Editing a nanobody against a bacterial SRPBCC family protein

Target sequence: MKKTDSKRVVREYRMVHKARPERIFPLLCPVREYDWIPLWRCELLYTQSGVAELGCVFRTDFGDQWGPETWVVSHYRPGEKIAFVRTGALRTTRYEVILEGDRDDTALTHLTWRQEITGLNPEGDKLVAAPGDEEFQAMMAALNEMLAYYLATGKSLSLAHAADKLREESAG

Starting nanobody: QVQLQESGGGLVQAGGSLRLSCAASGNTFSSFINGWYRQAPGKEREFVAAILTAESIEYADSVKGRFTISRDNAKNTVYLQMNSLKPEDTAVYYCASQFFRYWGQGTQVTVSS

A model of the two together, with the target as the first chain:
């Protein structure tokens, strides 16, 4: 057996939303993300229930340097945790979202989004080792606003309204 | 820190074409929603186009069929090809990255009759 010294990085983002875990958890799903992530697209390969479930498989391709990636739901505990193994030619990511009801306010839920990213070859290791936390935080901040908007309105945040909302945050 | 720089604006006759470019410092465009907005004198800033992937693109109705957004991740650059320009396309054009968290300073496009 040959063992290499692959590069690994861990990134994490925390959210708080005014909704119970039971309301939020079903939205963390490749099928339901069409409802709240503008321009979201994936290729759904396997699900018996029609939504995310343990062993659900889908593909994404964002046209980035990572290329196409396959996702498998590796952990599925409704209202508490969903996790994925997301893998492609350059990296494998263990990706998890943990939900916890607020200790003092039952109308609030805390989410922790965590990615553990491991390079699969020299090219992947170079990309994993490169700075990327600022980009991750910005993307997660956008997802935070999209989810908050959907929870409040039942609608996807429009590209027109997104510009106004996020401009306010950037200016402040 | 991410910085966005638009270029390619200018004066053009109606019916003409321009290609706007938006170059970024840092890793801004590679994995999330990028777009173009414009603001004409006395009007609110309005959506023009957004891209997540080559297969996931949205245009405002007023530019559909005339404008094309594209992205070159190797050059960390987003483009807006504007064809069949009309006087009502006159505006300052802004690029944005990371679902509009970062904005450029704008480039003027003026379309004469």
């Amino acid at each position: 057996m040959k063992k290499t010294d692959s590069k690994r990085v861990v990134r994490e983002y925390r959210m708080v939303h005014k909704a119970r875990p039971e309301r939020i958890f079903p939205l963390l799903c490749p099928v339901r993300e069409y409802d709240w992530i503008p321009l979201w697209r994936c290729e759904l390969l396997y699900t018996q229930s029609g939504v995310a479930e343990l062993g659900c498989v889908f593909r994404t391709d964002f046209g980035d340097q990572w290329g196409p990636e396959t996702w498998v739901v590796s952990h599925y505990r409704p209202g508490e945790k969903i996790a994925f193994v997301r893998t492609g030619a350059l990296r494998t990511t263990r990706y998890e979202v943990i939900l916890e009801g607020d200790r003092d306010d039952t109308a609030l839920t805390h989410l922790t989004w965590r990615q553990e990213i491991t390079g699969l070859n020299p090219e992947g290791d170079k990309l994993v080792a490169a700075p990327g936390d600022e980009e991750f935080q910005a993307m997660m901040a956008a997802l935070n606003e999209m989810l908050a908007y959907y929870l409040a309105t039942g609608k996807s945040l429009s590209l027109a309204h997104a510009a106004d909302k996020l401009r306010e945050e950037s200016a402040g | 820190q991410v910085q966005l720089q638009e270029s390619g604006g200018g004066l053009v006759q109606a019916g003409g074409s321009l290609r706007l470019s938006c170059a970024a410092s840092g890793n801004t465009f590679s994995s999330f929603i990028n777009g173009w907005y414009r603001q004409a004198p006395g009007k609110e800033r309005e959506f023009v186009a957004a891209i997540l992937t080559a297969e996931s693109i949205e245009y405002a109705d007023s530019v559909k069929g005339r404008f094309t957004i594209s992205r070159d991740n190797a050059k960390n650059t987003v483009y807006l090809q504007m064809n069949s320009l009309k006087p009502e396309d006159t505006a300052v054009y802004y690029c944005a990255s990371q679902f509009f968290r970062y904005w450029g300073q704008g480039t003027q496009v003026t379309v004469s009759s």

The target is a bacterial SRPBCC family protein, or possibly one domain of it. The site combines loops around its residues 37–42 and 61–65 with helical stretches around 134–146 and 159–166. At the start, the binder's CDR2 lies along the loops, CDR1 reaches both loops and helix, and CDR3 and part of the framework rest mainly on the helices. Residues are numbered sequentially along each chain, not by an antibody scheme.

All structures and binding changes here are computed, and none is measured in the lab. Each candidate is built from and compared with the parent sequence, meaning the best design so far.

1. With I33V/T53L/F99I/F100L on the binder, predicted affinity falls sharply relative to the parent sequence. In the parent, Ile33 touches the target's Pro38 and Leu39, Thr53 touches its Phe62, and the CDR3 residues Phe99 and Phe100 cover a nonpolar patch including its Leu159 and Ala162. The candidate has no reliable modelled placement, so its contacts cannot tell us which edit is at fault. None is kept.

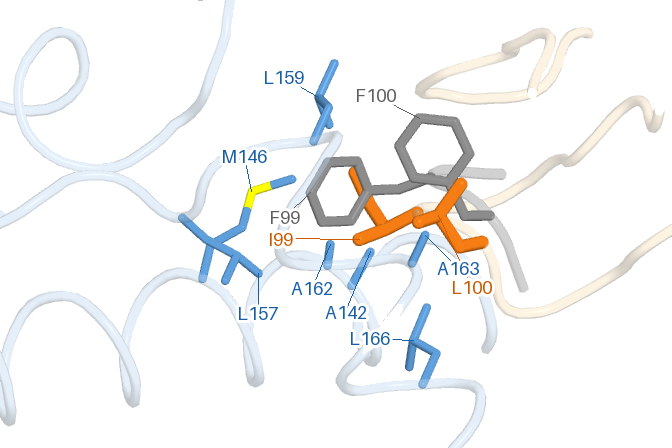
F99I/F100L near the target's Met146, Leu159, Ala162 and Leu166, with old side chains gray, new ones orange and target residues blue. The close-ups each come from a single predicted structure, whose polar contacts are dashed; a bond that most other predictions lack is treated as absent in the text.

2. Variant A54F gives a predicted affinity loss. Ala54, in CDR2, has no consistent contact, whereas phenylalanine spreads over the target's Arg41 to Glu43, Thr60 and Asp61, and its backbone hydrogen bonds with that of Asp61. However, the binder shifts, pulling its Ser31 from the target's Asp64 and its Phe32 from the target's Met139 and Met146. The lost CDR1 contacts may outweigh the local gain, and the edit is dropped.

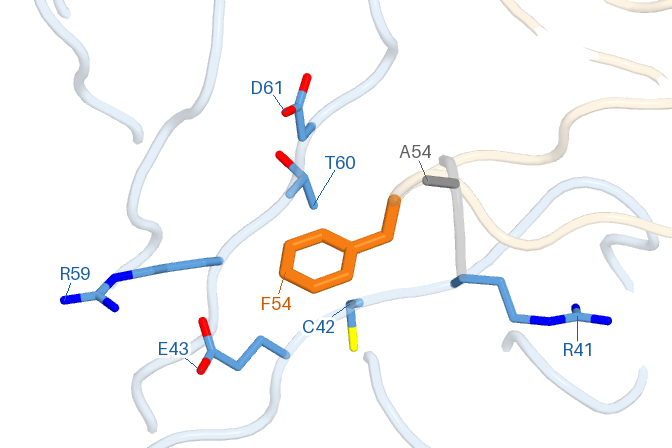
A54F beside the target's Arg41 to Glu43 and Arg59 to Asp61, with the old binder superimposed on the new placement.

3. L52G/Q98H makes predicted binding stronger. Leu52 in CDR2 rests against the target's Leu39 and Phe62, while glycine only grazes Leu39. The neighbouring binder residue Thr53 now hydrogen bonds to the backbone of the target's Leu39, suggesting that less bulk lets the loops approach more closely. In CDR3, His98 exchanges glutamine's contact with the target's Ala138 for Glu135 and Met139. The credit cannot be divided between the edits, and both enter the parent sequence.

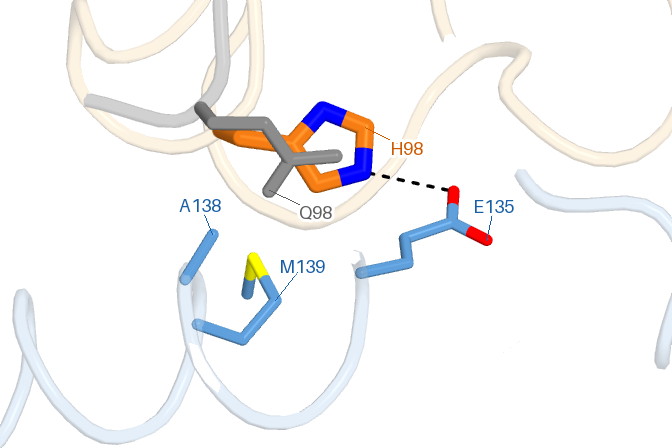
Q98H beside the target's Glu135, Ala138 and Met139.

4. One would expect the I33V/S56R variant to bind the target much more weakly than the parent sequence does. The shorter Val33 keeps the target's Leu39 but loses Pro38. In CDR2, Arg56 hydrogen bonds to the backbone of the target's Trp40, where serine bonded to that of Leu39, and it brings a positive charge close to the target's Arg41. Repulsion and thinner nonpolar contact are both plausible costs. Neither edit is kept.

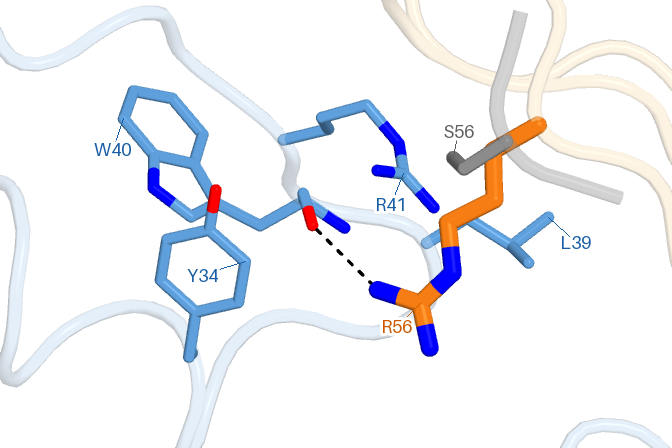
S56R near the target's Leu39, Trp40 and Arg41.

5. With I33L/A54F/I57T/F100L on the binder, predicted affinity rises relative to the parent sequence. Leu33 keeps the target's Pro38 and Leu39 and also reaches Leu159. Phe54 retains the backbone bond that alanine now makes with the target's Asp61, and lays its ring across Arg41 to Glu43 and Arg59 to Asp61. Thr57, like isoleucine, only brushes the target's Leu39, while Leu100 keeps Ala162 and trades Leu159 and Ala163 for Leu166. A54F was unfavorable in candidate 2, so its effect may depend on its surroundings, perhaps the room left by Gly52. All four edits are carried forward.

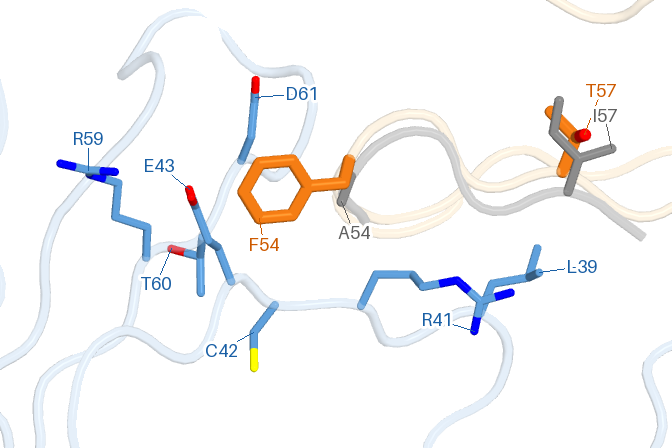
A54F/I57T beside the target's Leu39, Arg41 to Glu43 and Arg59 to Asp61.

6. Variant N27W leaves predicted affinity about level. Asn27 in CDR1 lies at the rim, lightly touching the target's Ala130, Pro131 and Glu135. Tryptophan makes fuller contact with the target's Leu127 and Ala130 to Gly132, but the added surface brings no clear benefit, and the contacts do not say why. The parent sequence stays.

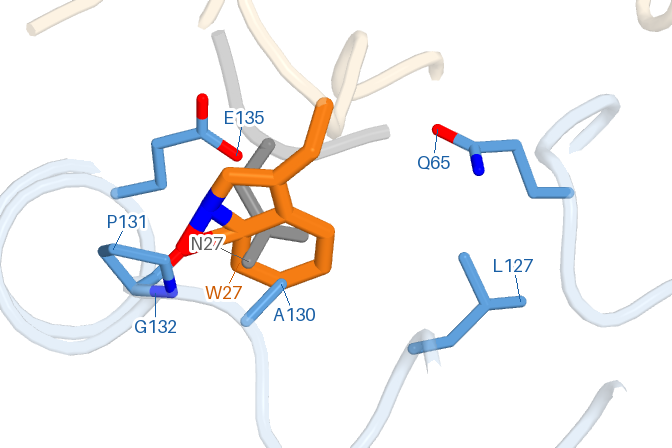
N27W near the target's Leu127, Ala130 to Gly132 and Glu135.

7. F54A/H98Q makes predicted binding weaker. Both edits restore starting residues. Ala54 keeps the target's Arg41 and the backbone bond to Asp61 but gives up the rest of the ring's footprint. Gln98 returns to the target's Ala138 and hydrogen bonds to the backbone of Met139, losing Glu135. The result suggests that at least one of Phe54 and His98 is useful here, and both remain.

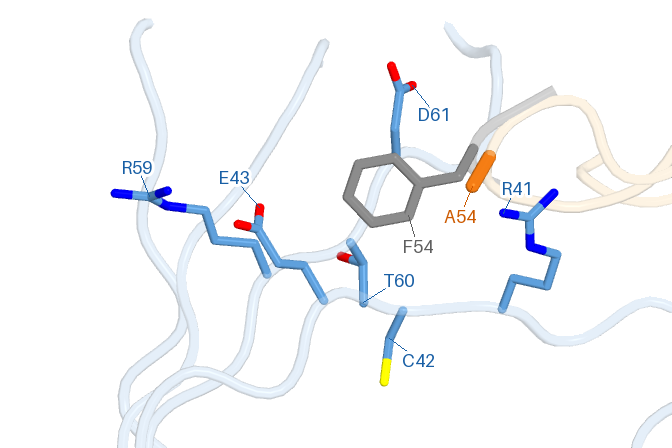
F54A beside the target's Arg41 to Glu43 and Arg59 to Asp61.

8. One would expect the F99Y variant to bind about as tightly as the parent sequence. Both rings contact the target's Pro38, Ala142 and Met146, with tyrosine exchanging Leu166 for Met139. The added hydroxyl forms no evident hydrogen bond to the target, consistent with a neutral swap. The edit is not adopted.

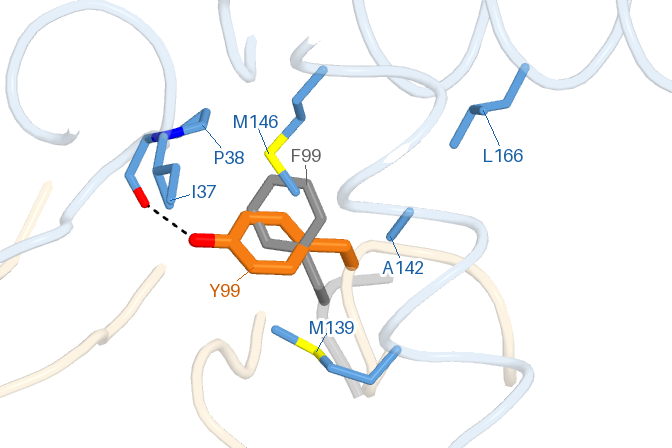
F99Y among the target's Pro38, Met139, Ala142, Met146 and Leu166.

9. With S31N/F32S/L33Q/T57R on the binder, predicted affinity drops far below that of the parent sequence. The parent's Ser31 and Thr57 are peripheral, but its Phe32 sits among the target's Ile37, Trp40, Phe62 and Met139, and its Leu33 against Pro38, Leu39 and Leu159. Putting polar side chains on this greasy surface is a likely cause, although the edits are not separated and no trustworthy arrangement of the complex emerges. All are discarded.

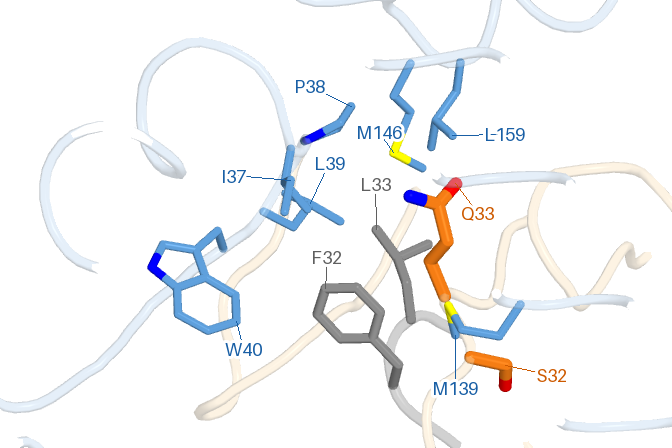
F32S/L33Q near the target's Ile37 to Trp40, Met139, Met146 and Leu159.

10. Variant F54T brings a predicted affinity loss. Threonine keeps the backbone pairing with the target's Asp61 and adds hydrogen bonds to the backbones of Arg41 and Asp61, but no longer covers Cys42, Glu43, Arg59 or Thr60. This single edit suggests that, in the present parent, broad ring contact is worth more than extra polar bonds. Phe54 stays.

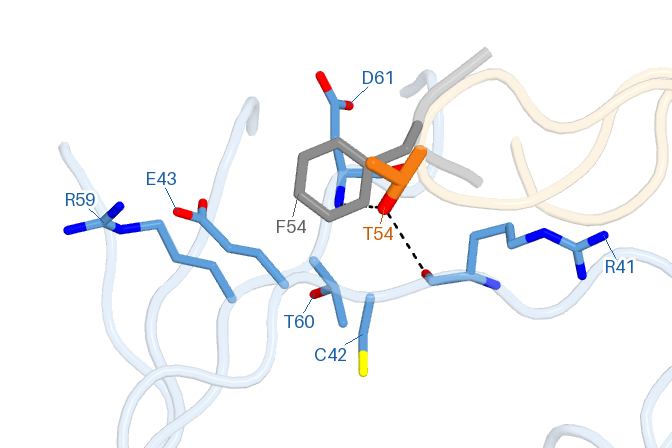
F54T beside the target's Arg41 to Glu43 and Arg59 to Asp61.

11. L33M/E58P makes predicted binding much weaker. Met33 loses the target's Pro38, and Pro58 in CDR2 loses the target's Leu159. The binder's Thr53 and Ser56 each also lose a hydrogen bond to the backbone of the target's Leu39. Proline restricts the backbone and lacks an amide hydrogen, so it may distort CDR2, though methionine could share the blame. Neither is kept.

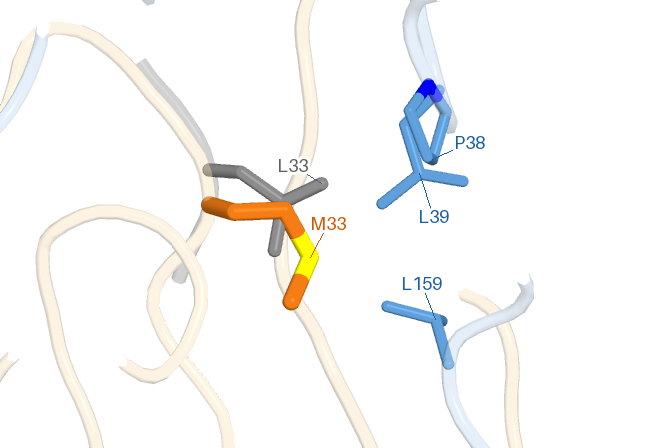
L33M beside the target's Pro38, Leu39 and Leu159.

12. One would expect the L33N variant to bind more weakly than the parent sequence. Leucine links the target's Pro38, Leu39 and Leu159, whereas asparagine only skims Pro38 and Met146. The binder's Glu58 also loses contact with both target leucines. A small amide appears to be a poor match for this nonpolar spot, and Leu33 is retained.

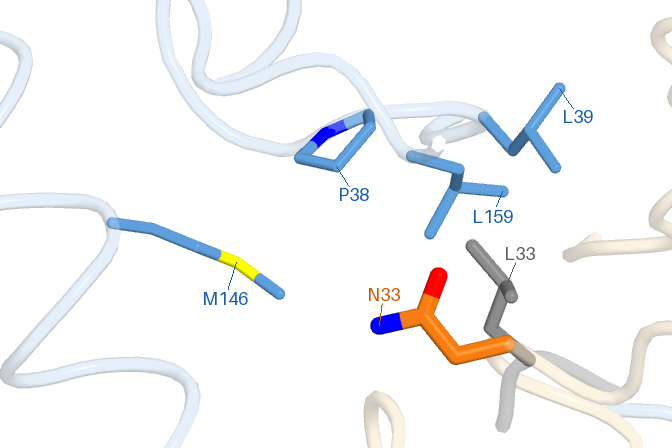
L33N near the target's Pro38, Leu39, Met146 and Leu159.

13. With S30K/F32L on the binder, predicted affinity decreases relative to the parent sequence. Lys30, like serine, makes only glancing contact near the target's Asp64 and forms no salt bridge. Leu32 keeps the target's Phe62 and Met139 but loses Ile37 and Trp40. The smaller side chain probably underfills this pocket, although it is not tested alone. Both edits are dropped.

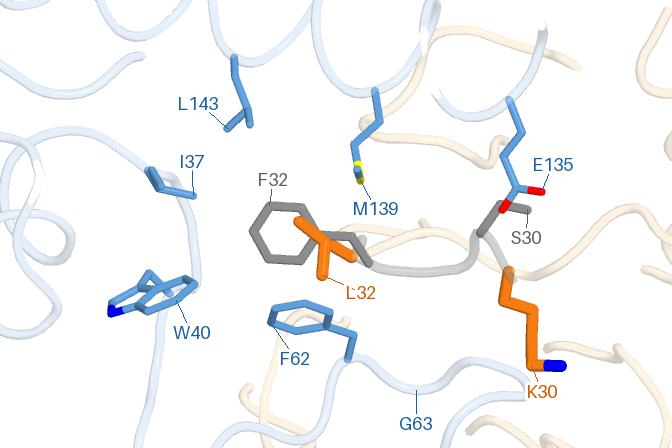
S30K/F32L near the target's Ile37, Trp40, Phe62, Gly63 and Met139.

14. Variant F29V/T53L/R101K/Y102N gives a large predicted affinity loss. The binder shifts, and Leu53 lands on the target's Met139, Leu143 and Met146, without threonine's hydrogen bonds to the backbones of Leu39 and Arg41. Val29 loses the target's Trp66, Lys101 leaves Ala138 and Ala142, and Asn102 leaves Ala138. With all three CDRs disturbed, no single cause can be assigned. The parent sequence is unchanged.

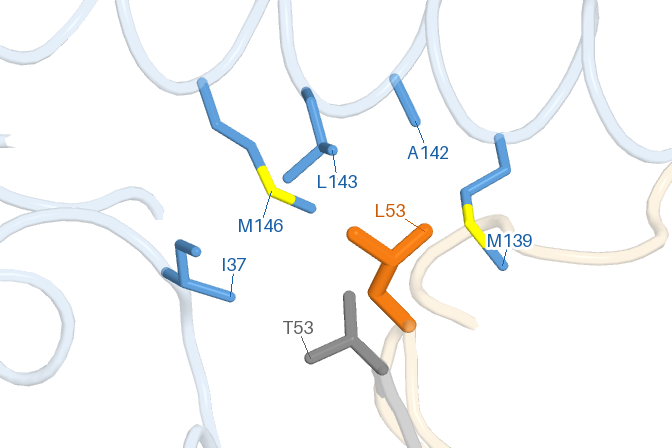
T53L near the target's Met139, Leu143 and Met146, with the old binder superimposed on the new placement.

15. F99G makes predicted binding stronger. The edit removes a ring that contacts the target's Pro38, Ala142, Met146 and Leu166, leaving only faint contact with Ala142 and Leu166. Elsewhere, the binder's Phe32 gains the target's Leu143, Ala50 gains Leu159, and Thr53 gains Trp40, while Leu100 loses Ala162. One reading is that a bulky ring at 99, whether phenylalanine or tyrosine, keeps the rest of the binder from settling in. The edit is kept.

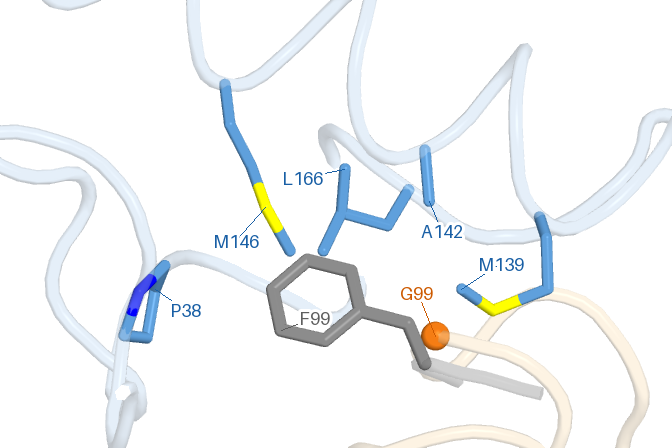
F99G near the target's Pro38, Met139, Ala142, Met146 and Leu166.

Candidate 15 is the best design overall, carrying I33L/L52G/A54F/I57T/Q98H/F99G/F100L. Its interface is modelled with confidence, and it is predicted to bind far better than the starting nanobody.

Final sequence: QVQLQESGGGLVQAGGSLRLSCAASGNTFSSFLNGWYRQAPGKEREFVAAIGTFESTEYADSVKGRFTISRDNAKNTVYLQMNSLKPEDTAVYYCASHGLRYWGQGTQVTVSS

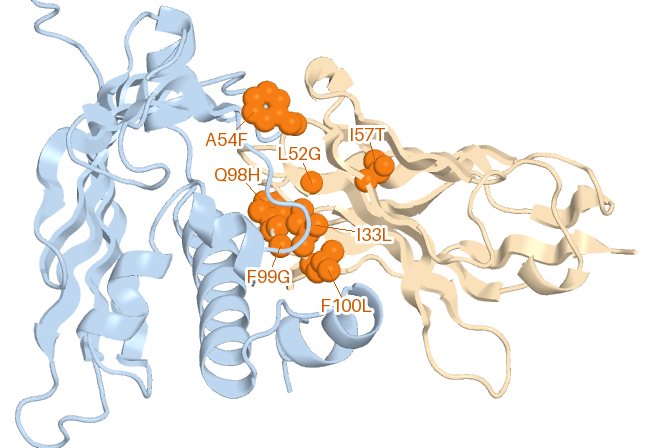
The final complex, with the target pale blue, the binder pale orange and side chains that differ from the start as orange spheres.

The predictions favor a binder that fills the nonpolar surface between the target's loops and helices from CDR1. That means an aromatic ring at binder position 32, against the target's Ile37, Phe62, Met139, Leu143 and Met146, and leucine or a similar branched side chain at 33, against Leu39. In CDR2 they favor Thr53 and Ser56 hydrogen bonding to the target backbone around Leu39, and phenylalanine at 54 across Arg41 to Glu43 and Arg59 to Asp61. That ring is favored only in designs that also carry Gly52.

On the helices, the favored design has glycine at 99, with its His98, Leu100 and Arg101 contacting the target's Glu135, Leu166 and Ala138 respectively, and framework residues Tyr37, Phe47 and Trp103 supporting Leu159 and Ala163. The predictions argue against a polar residue at 33 and, less directly because the edits come in groups, against a smaller side chain at 32, leucine at 53, a positive charge at 56 and proline at 58. More contact is not always favored: a large ring adds nothing clear at 27, and the design is predicted to do better without one at 99.